Researcher: The target is a GRF-type domain-containing protein from Triticum, possibly just one domain of it. The site combines loop backbone, which needs hydrogen-bond partners, with tryptophans and positively charged arginines. How can an antibody Fv satisfy all three?

The target sequence is: MSSGSHGSSASSRFRSGGTSPIPYRVHPMDYEPSVNCYCGRKAPLLTSWTDANPGRRYLCCSRATQGCGFWRWFDPRASPYLRQLLLDLRSKIVRMEGKNALLHMSLEQALCKARR

The starting Fv is: VH: EVQLVESGGGLVQPGGSLRLSCAASGFTISSANMTWVRQAPGKGLEWVSYISGGGGNTYYADSVKGRFTISRDNSKNTLYLQMNSLRAEDTAVYYCARATTGEPKRTMVVWGQGTLVTVSS VL: DIQMTQSPSSLSASVGDRVTITCQASQDIEEALNWYQQKPGKAPKLLIYDAEDLHTGVPSRFSGSGSGTDFTFTISSLQPEDIATYYCQQIYGRALTFGQGTKVEIK

In silico complex, binder last:
């Protein structure tokens, strides 16, 4: 499940593996020139957040379970330094989002008790 | 635990037909990318066929195109390979494998034990 | 279909030796190249995916490199349990073609 889920319905169809801490700054379909998957549809430009390829953009088939298996890396591999930095930042964001969720639950519980 | 078990191999005459089965457990086959890979005795691995999750895309090696059909039965959680017009060069151990979706893409991380098909007069 | 040419077809080396296997694709496949190990009578086992990424649980003596058309698989210090046949596989195209394999033996 993606963290930082603003505008989530369209974004969820284009998720990579791993946690995605950053919403797309540019919509996955708003790049040029177009690249088509094997199905003949424009491939979305997405960002991976897996341990191996954090922050690395790729093109894939837009169909979920019916996908044609098309995959092309858009960016080269990051240096080991940059890869580790991005993983550390991803971990920090996940931890902070967990803390915010717990605080939100505590606030809702306090408001519910105060009402009675 | 994820497992794949092939069955249906055996001896068949040239021109005959055979259907291989691959029973999956520990995951739902309908959402998985699945493949068949064969290996003739003493020879290397040869990719045979691929089916995407949901079954929307199938691909075949040129050597089997038009003769083999990959399919699945989601209610039985089972992958099939229908092999028609069999030839001596189709003699091999047939493996089914689950391929990853997303990242890494189409990487065969789970393999069955294989089933032997012998095509001989 | 994309053809994969693997070399050598076989090799013998001593325990502790560095072993290198190469794979050449008939076209640019970026990094879409996997390496598998197969021991006699067993199903293949994934070692490396996307040219250089080690699969979980695979010893660090195994490594891969390359992009485009030329790829290298290395065992930094050959162990007795590494006797096997090794295969590359391209995953770039519709077909998922293998190299013909390299048999590795101990002298």
């Amino acid at each position: 499940m993606s963290s930082g889920s603003h505008g989530s319905s369209a974004s969820s169809r284009f998720r990579s593996g791993g946690t995605s801490p950053i919403p797309y700054r540019v919509h996955p379909m708003d790049y040029e020139p177009s690249v088509n998957c094997y199905c003949g549809r424009k491939a979305p430009l997405l960002t991976s957040w897996t341990d191996a390829n954090p922050g690395r953009r790729y093109l894939c088939c837009s169909r979920a379970t019916q996908g044609c298996g098309f995959w092309r890396w858009f960016d080269p591999r990051a240096s080991p330094y940059l890869r580790q930095l991005l993983l550390d930042l991803r971990s920090k964001i996940v931890r902070m989002e967990g803390k915010n969720a717990l605080l939100h639950m505590s606030l809702e519980q306090a408001l519910c008790k105060a009402r009675r | 635990e994820v497992q794949l078990v092939e069955s249906g191999g055996g001896l068949v005459q040239p021109g005959g037909s055979l259907r291989l089965s691959c029973a999956a457990s520990g995951f739902t086959i309908s959402s998985a990318n699945m493949t068949w890979v064969r290996q003739a005795p003493g020879k290397g691995l040869e990719w045979v066929s691929y089916i995407s999750g949901g079954g929307g895309n199938t691909y075949y090696a040129d050597s089997v195109k038009g003769r083999f059909t990959i399919s699945r039965d989601n209610s039985k959680n089972t992958l099939y390979l229908q092999m028609n017009s069999l030839r001596a060069e189709d003699t091999a151990v047939y493996y089914c494998a689950r391929a990853t979706t997303g990242e890494p893409k189409r990487t065969m991380v789970v393999w069955g034990q294989g089933t032997l098909v012998t095509v001989s007069s | 279909d994309i053809q994969m040419t693997q070399s050598p077809s076989s090799l013998s080396a001593s325990v502790g030796d560095r072993v290198t296997i190469t794979c050449q694709a008939s076209q640019d496949i970026e990094e879409a190249l996997n390496w598998y190990q197969q021991k006699p009578g067993k199903a293949p086992k994934l070692l490396i995916y996307d040219a250089e990424d080690l699969h979980t649980g695979v010893p660090s003596r195994f490594s891969g490199s390359g992009s485009g058309t030329d790829f290298t698989f290395t065992i930094s210090s050959l162990q007795p349990e590494d006797i096997a046949t090794y295969y590359c596989q391209q995953i770039y195209g519709r077909a998922l073609t293998f190299g013909q394999g390299t048999k590795v033996e101990i002298k």

Modeller: All structures and outcomes here are computed, not measured. Numbering is sequential along each chain, and residues without a VH or VL label are the target's. Initially, CDR-H2 meets the T65–C68 loop, CDR-H3 lies against G69, W71 and W73, and VL faces Y38, R72 and R77.

Researcher: What does VH P104N + VL E31Q do to the starting design?

Modeller: Predicted affinity increases, making this the best design so far. In CDR-H3, VH N104 grazes W71 and W73, where proline had no steady contact. In CDR-L1, VL Q31 trades salt bridges with R56 and R77 for a hydrogen bond to R77. The pose also shifts, so neither substitution can take sole credit.

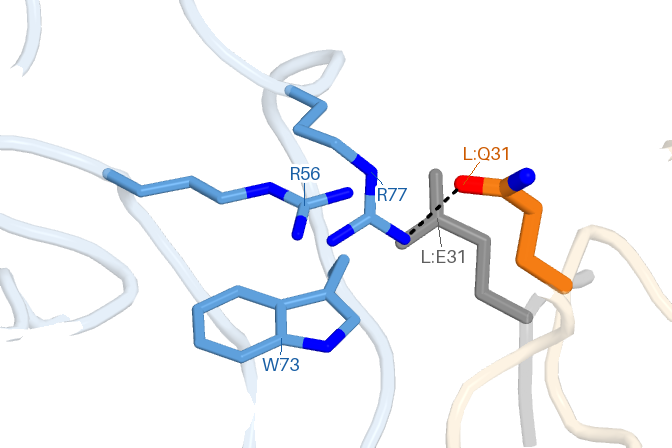
VL E31Q near R56, W73 and R77, with the old side chain gray, the new one orange and target residues blue. Throughout, dashed lines are the polar contacts of just the one model drawn; some don't hold up in repeat predictions, and the text doesn't count them.

Researcher: Building on that, what about VH N104L + VL E30R + VL D53E?

Modeller: Predicted affinity is much lower, and the variant is dropped. No reliable pose emerges to explain why. VL E30 lay near R72, so an arginine there might be repelled, but the changes beside the tryptophans and at the VL D53 salt bridge to R77 could also matter.

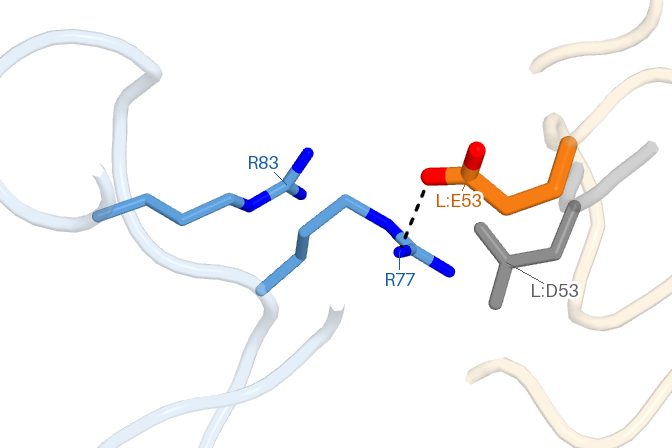
VL D53E with R77 and R83.

Researcher: And VL Q31E + VL D53E?

Modeller: This is predicted to be damaging and is not kept. VL E31 regains both salt bridges, while VL E53 in CDR-L2 retains the one to R77 and touches A52. The pose moves and VH S52 loses contact with C68. Extra charge pairs need not improve the overall fit.

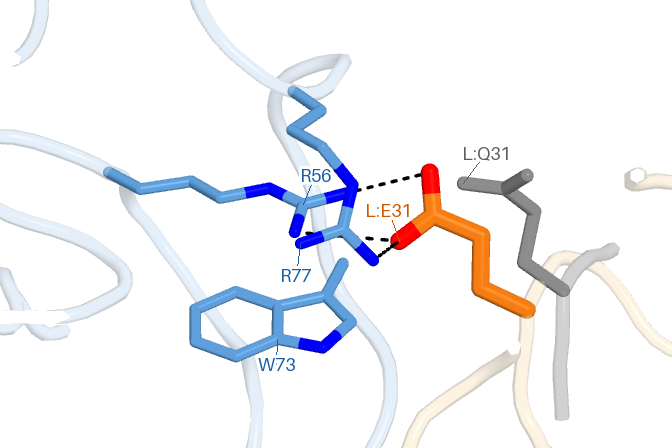
VL Q31E with R56, W73 and R77.

Researcher: How does VH G53S + VH N57T + VH G102T fare?

Modeller: It is expected to enhance affinity and becomes the best design so far. VH S53 hydrogen-bonds to the T65 backbone, which glycine only brushed. VH T57 still rests on C68 and adds bonds to the Q66 and G67 backbone, while VH T102 just reaches S16. As the pose shifts, VH S52 and VH G54 also gain bonds to the loop. Small hydroxyl side chains plausibly suit this exposed backbone.

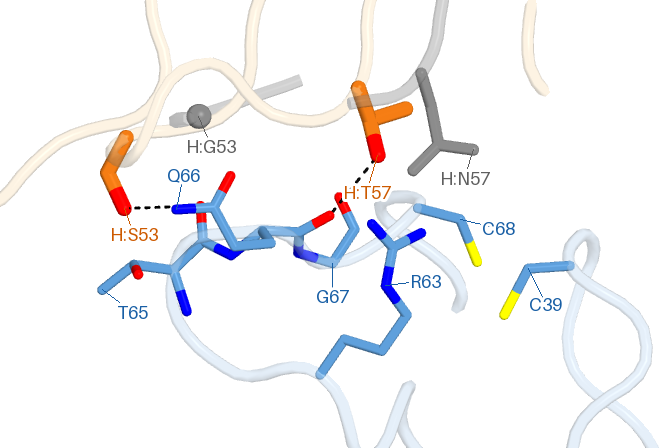
VH N57T and VH G53S beside the T65–C68 loop.

Researcher: From there, what about VH G54T + VH R106Q?

Modeller: Predicted affinity decreases, so neither is kept. Threonine loses the backbone bonds that VH G54 made to T65 and Q66, perhaps because a branched residue cannot follow glycine's turn. In CDR-H3, VH Q106 still lies against G69 but lacks arginine's hydrogen bond to it.

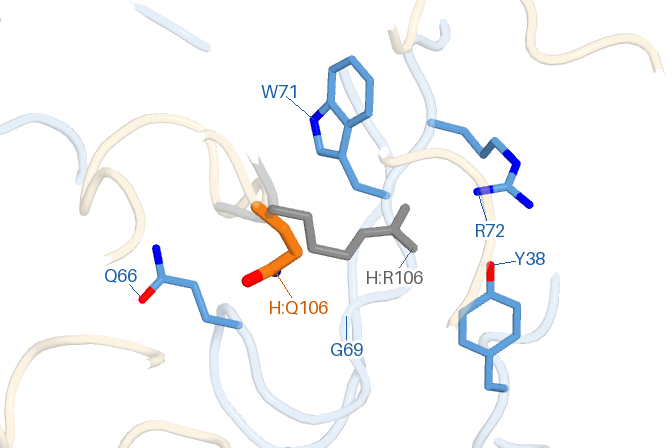
VH R106Q with Y38, G69 and R72.

Researcher: What happens with VH Y50N + VH T57N?

Modeller: The pair is predicted to be advantageous, giving a new best design so far. VH Y50 hardly touched G69, and its replacement makes no steady contact. The restored VH N57 keeps the Q66 bond and lies against G67 rather than bonding to it. VL R94 gains a backbone bond to Y38, while VH Y59 leaves C68. These exchanges do not clearly explain the gain.

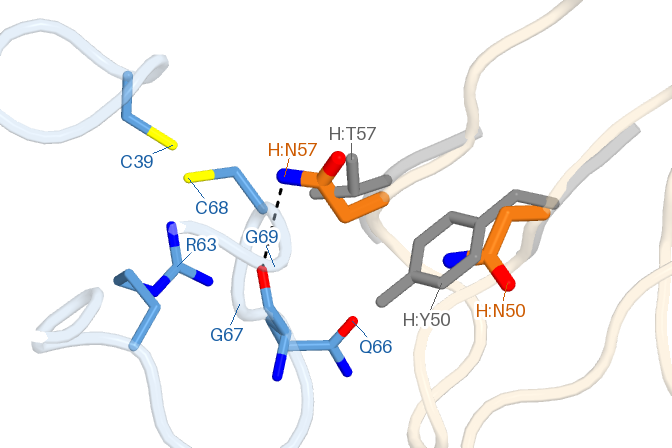
VH T57N and VH Y50N near Q66, G67, C68 and G69.

Researcher: On that design, what does VH S53G + VL Q31E do?

Modeller: It is expected to reduce affinity and is set aside. VH G53 keeps the backbone-to-backbone bond with T65 but has no hydroxyl to bond with. VL E31 pairs with R56 and gives up the hydrogen bond to R77. Either loss could contribute.

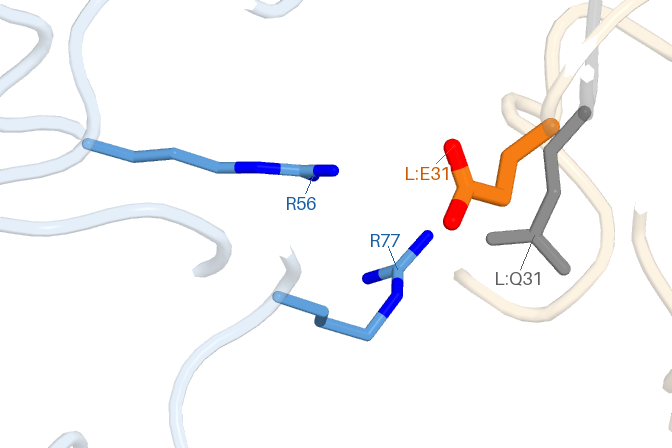
VL Q31E with R56 and R77.

Researcher: And VH S53D + VH T101E?

Modeller: Predicted affinity falls sharply, and both are discarded. VH D53 loses serine's bonds to T65, and neighbouring VH S52 loses its hold too. A carboxylate cannot donate a hydrogen bond to a backbone carbonyl, which may be the problem. VH position 101 has no steady contact either way.

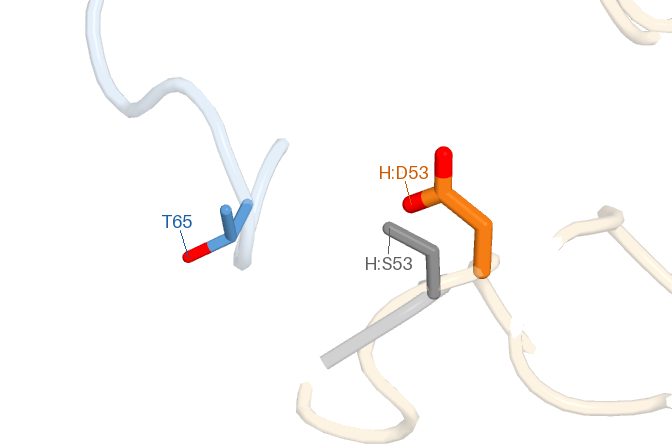
VH S53D beside T65.

Researcher: What about VH S52R + VH N57F?

Modeller: Predicted affinity is lower, so the best design so far stands. VH R52 rests on G69 instead of bonding to T65. VH F57 spreads over C39, R63 and Q66–C68 but cannot form asparagine's hydrogen bond. VH positions 53, 54 and 56 lose backbone bonds too, suggesting that broader packing does not replace this polar network.

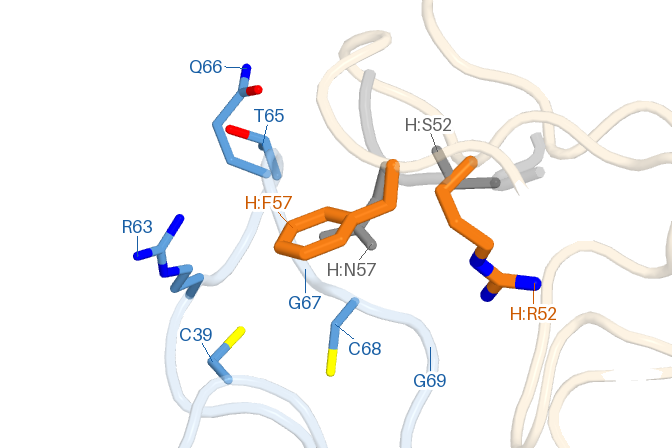
VH N57F and VH S52R with C39, R63 and the T65–G69 loop.

Researcher: How about VH G54I + VH R106I + VL E52D?

Modeller: This is predicted to be severely damaging and is dropped. Without a credible pose, the cause is uncertain. Isoleucine may crowd the turn at T65 and Q66, and it has no side-chain donor for G69, while the shorter acid in CDR-L2 may reach R77 less well.

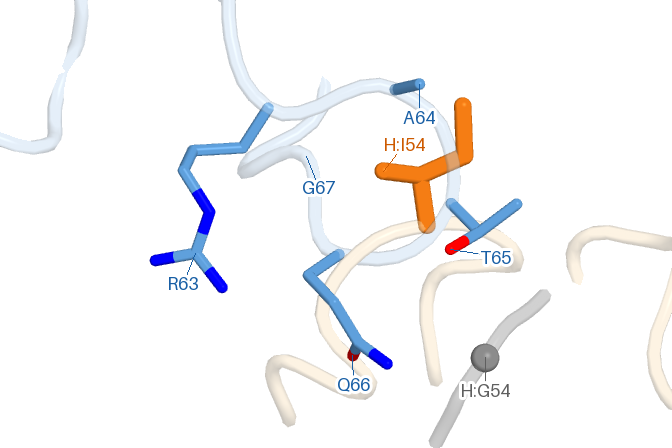
VH G54I laid onto the earlier design's pose, near R63–G67.

Researcher: And VL E30D + VL Q31E + VL D53E?

Modeller: The variant is predicted to be tolerated, with no clear gain, so it is not adopted. VL position 30 stays peripheral, skimming W73 instead of R72. VL E31 forms salt bridges with R56 and R77, and VL E53 keeps its own to R77. Those two substitutions were predicted to be damaging earlier, so their effect seems to depend on context.

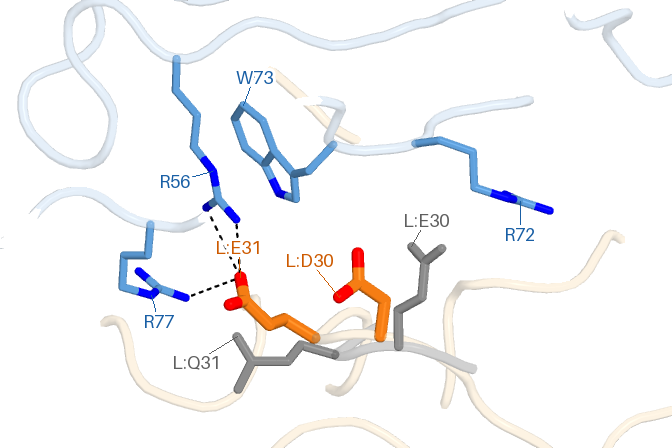
VL Q31E and VL E30D with R56, R72, W73 and R77.

Researcher: What does VH S52N + VL R94F give?

Modeller: A large decrease in predicted affinity, so it goes no further. VH N52 bonds to G67 instead of T65, and VH positions 53, 54 and 56 lose backbone bonds, as though the loops slip out of register. In CDR-L3, VL F94 still contacts Y38 but loses the backbone bond to it.

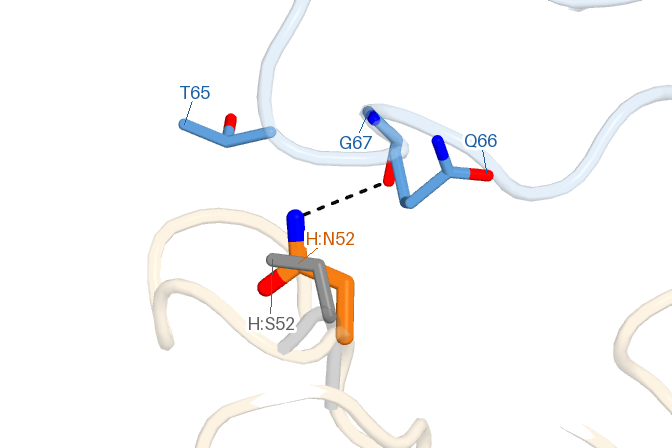
VH S52N with T65, Q66 and G67.

Researcher: And VH T102N + VL R94H?

Modeller: That is expected to reduce affinity greatly and is not retained. VH T102 only brushed T50, and asparagine makes scattered glancing contacts, including G17 and W71. VL H94, like phenylalanine, touches Y38 without the backbone bond. That shared loss may matter, though the contacts hardly explain so large a drop.

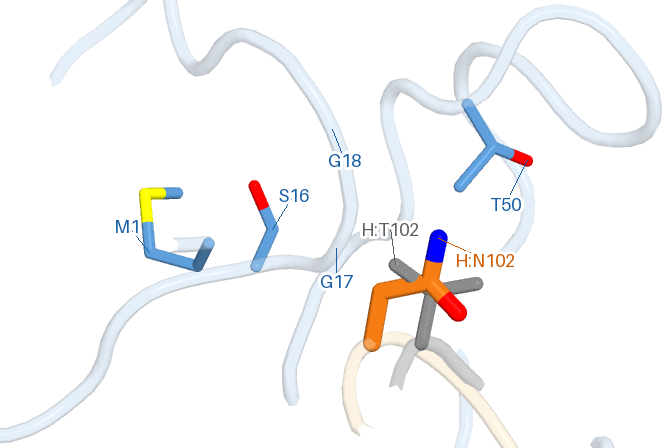
VH T102N with M1, S16–G18 and T50.

Researcher: What about VH R106I + VL Y49I + VL E52Y?

Modeller: Predicted affinity is far lower, with no dependable pose, and the variant is dropped. It removes the side chains that bond to G69 and pair with R77, and also alters a framework tyrosine that grazed A52. Their effects cannot be separated.

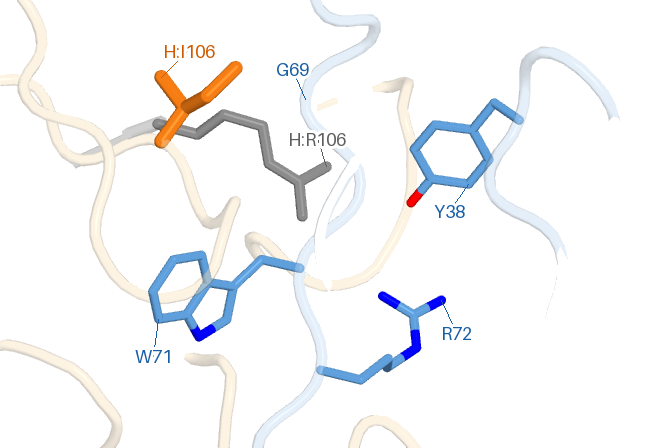
VH R106I laid onto the earlier design's pose, near Y38, G69, W71 and R72.

Researcher: How does VH R106G + VL Y92W compare?

Modeller: Predicted affinity decreases, so it is not carried forward. Glycine removes a like charge near R72 but also all contact with G69. In CDR-L3, VL W92 keeps the backbone bonds to Y38 and R72 and still lies against R72, but loses tyrosine's side-chain bond. The lost bonds may outweigh any relief of repulsion.

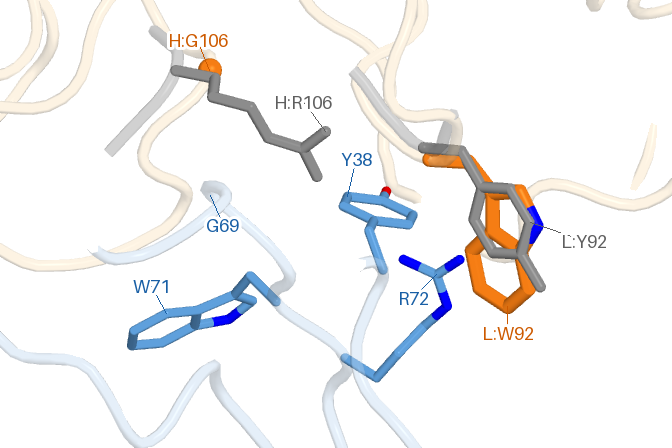
VL Y92W and VH R106G with Y38, G69, W71 and R72.

Researcher: And VH G54S + VH G56D?

Modeller: This is predicted to be strongly damaging and is not kept. VH D56 gains a salt bridge with R63, but both glycines' backbone bonds disappear. The pose shifts, and VH S52 and VH S53 lose bonds to T65. The turn probably needs glycine's flexibility at one or both positions.

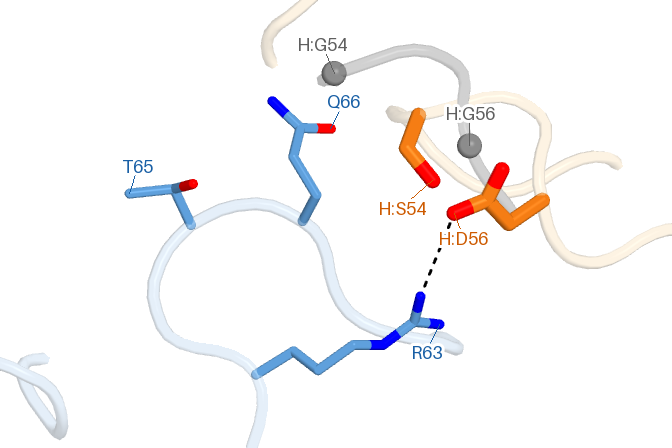
VH G54S and VH G56D with R63, T65 and Q66.

Researcher: Which design is best overall?

Modeller: The one carrying VH Y50N + VH G53S + VH G102T + VH P104N + VL E31Q. Its predicted affinity is much higher than at the start, although confidence in the interface is only moderate.

Its sequence is: VH: EVQLVESGGGLVQPGGSLRLSCAASGFTISSANMTWVRQAPGKGLEWVSNISSGGGNTYYADSVKGRFTISRDNSKNTLYLQMNSLRAEDTAVYYCARATTTENKRTMVVWGQGTLVTVSS VL: DIQMTQSPSSLSASVGDRVTITCQASQDIEQALNWYQQKPGKAPKLLIYDAEDLHTGVPSRFSGSGSGTDFTFTISSLQPEDIATYYCQQIYGRALTFGQGTKVEIK

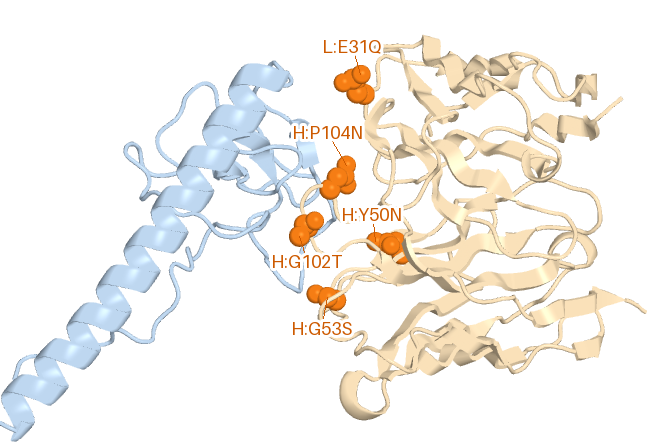
The final complex, with the target pale blue, the binder pale orange and side chains that differ from the start as orange spheres.

Researcher: So what does this target want from a binder?

Modeller: The predictions favor a compact CDR-H2 that hydrogen-bonds to the T65–Q66 backbone, with serines at VH 52 and 53, glycines at VH 54 and 56, and a small polar residue at VH 57. In CDR-H3, VH R106 bonds to G69, and VH E103, never varied, bonds to S48, T50 and N53 beside the tryptophans. VL Y92 and VL R94 hold R72 and Y38. Acids at VL 52 and 53 pair with R77, while VL 31 can be a neutral amide.

The predictions disfavor bulk or charge in the CDR-H2 turn, replacing VH R106, rings at VL 94, and salt bridges gained at the cost of backbone bonds. Every variant combines substitutions, so these preferences for individual positions remain inferences.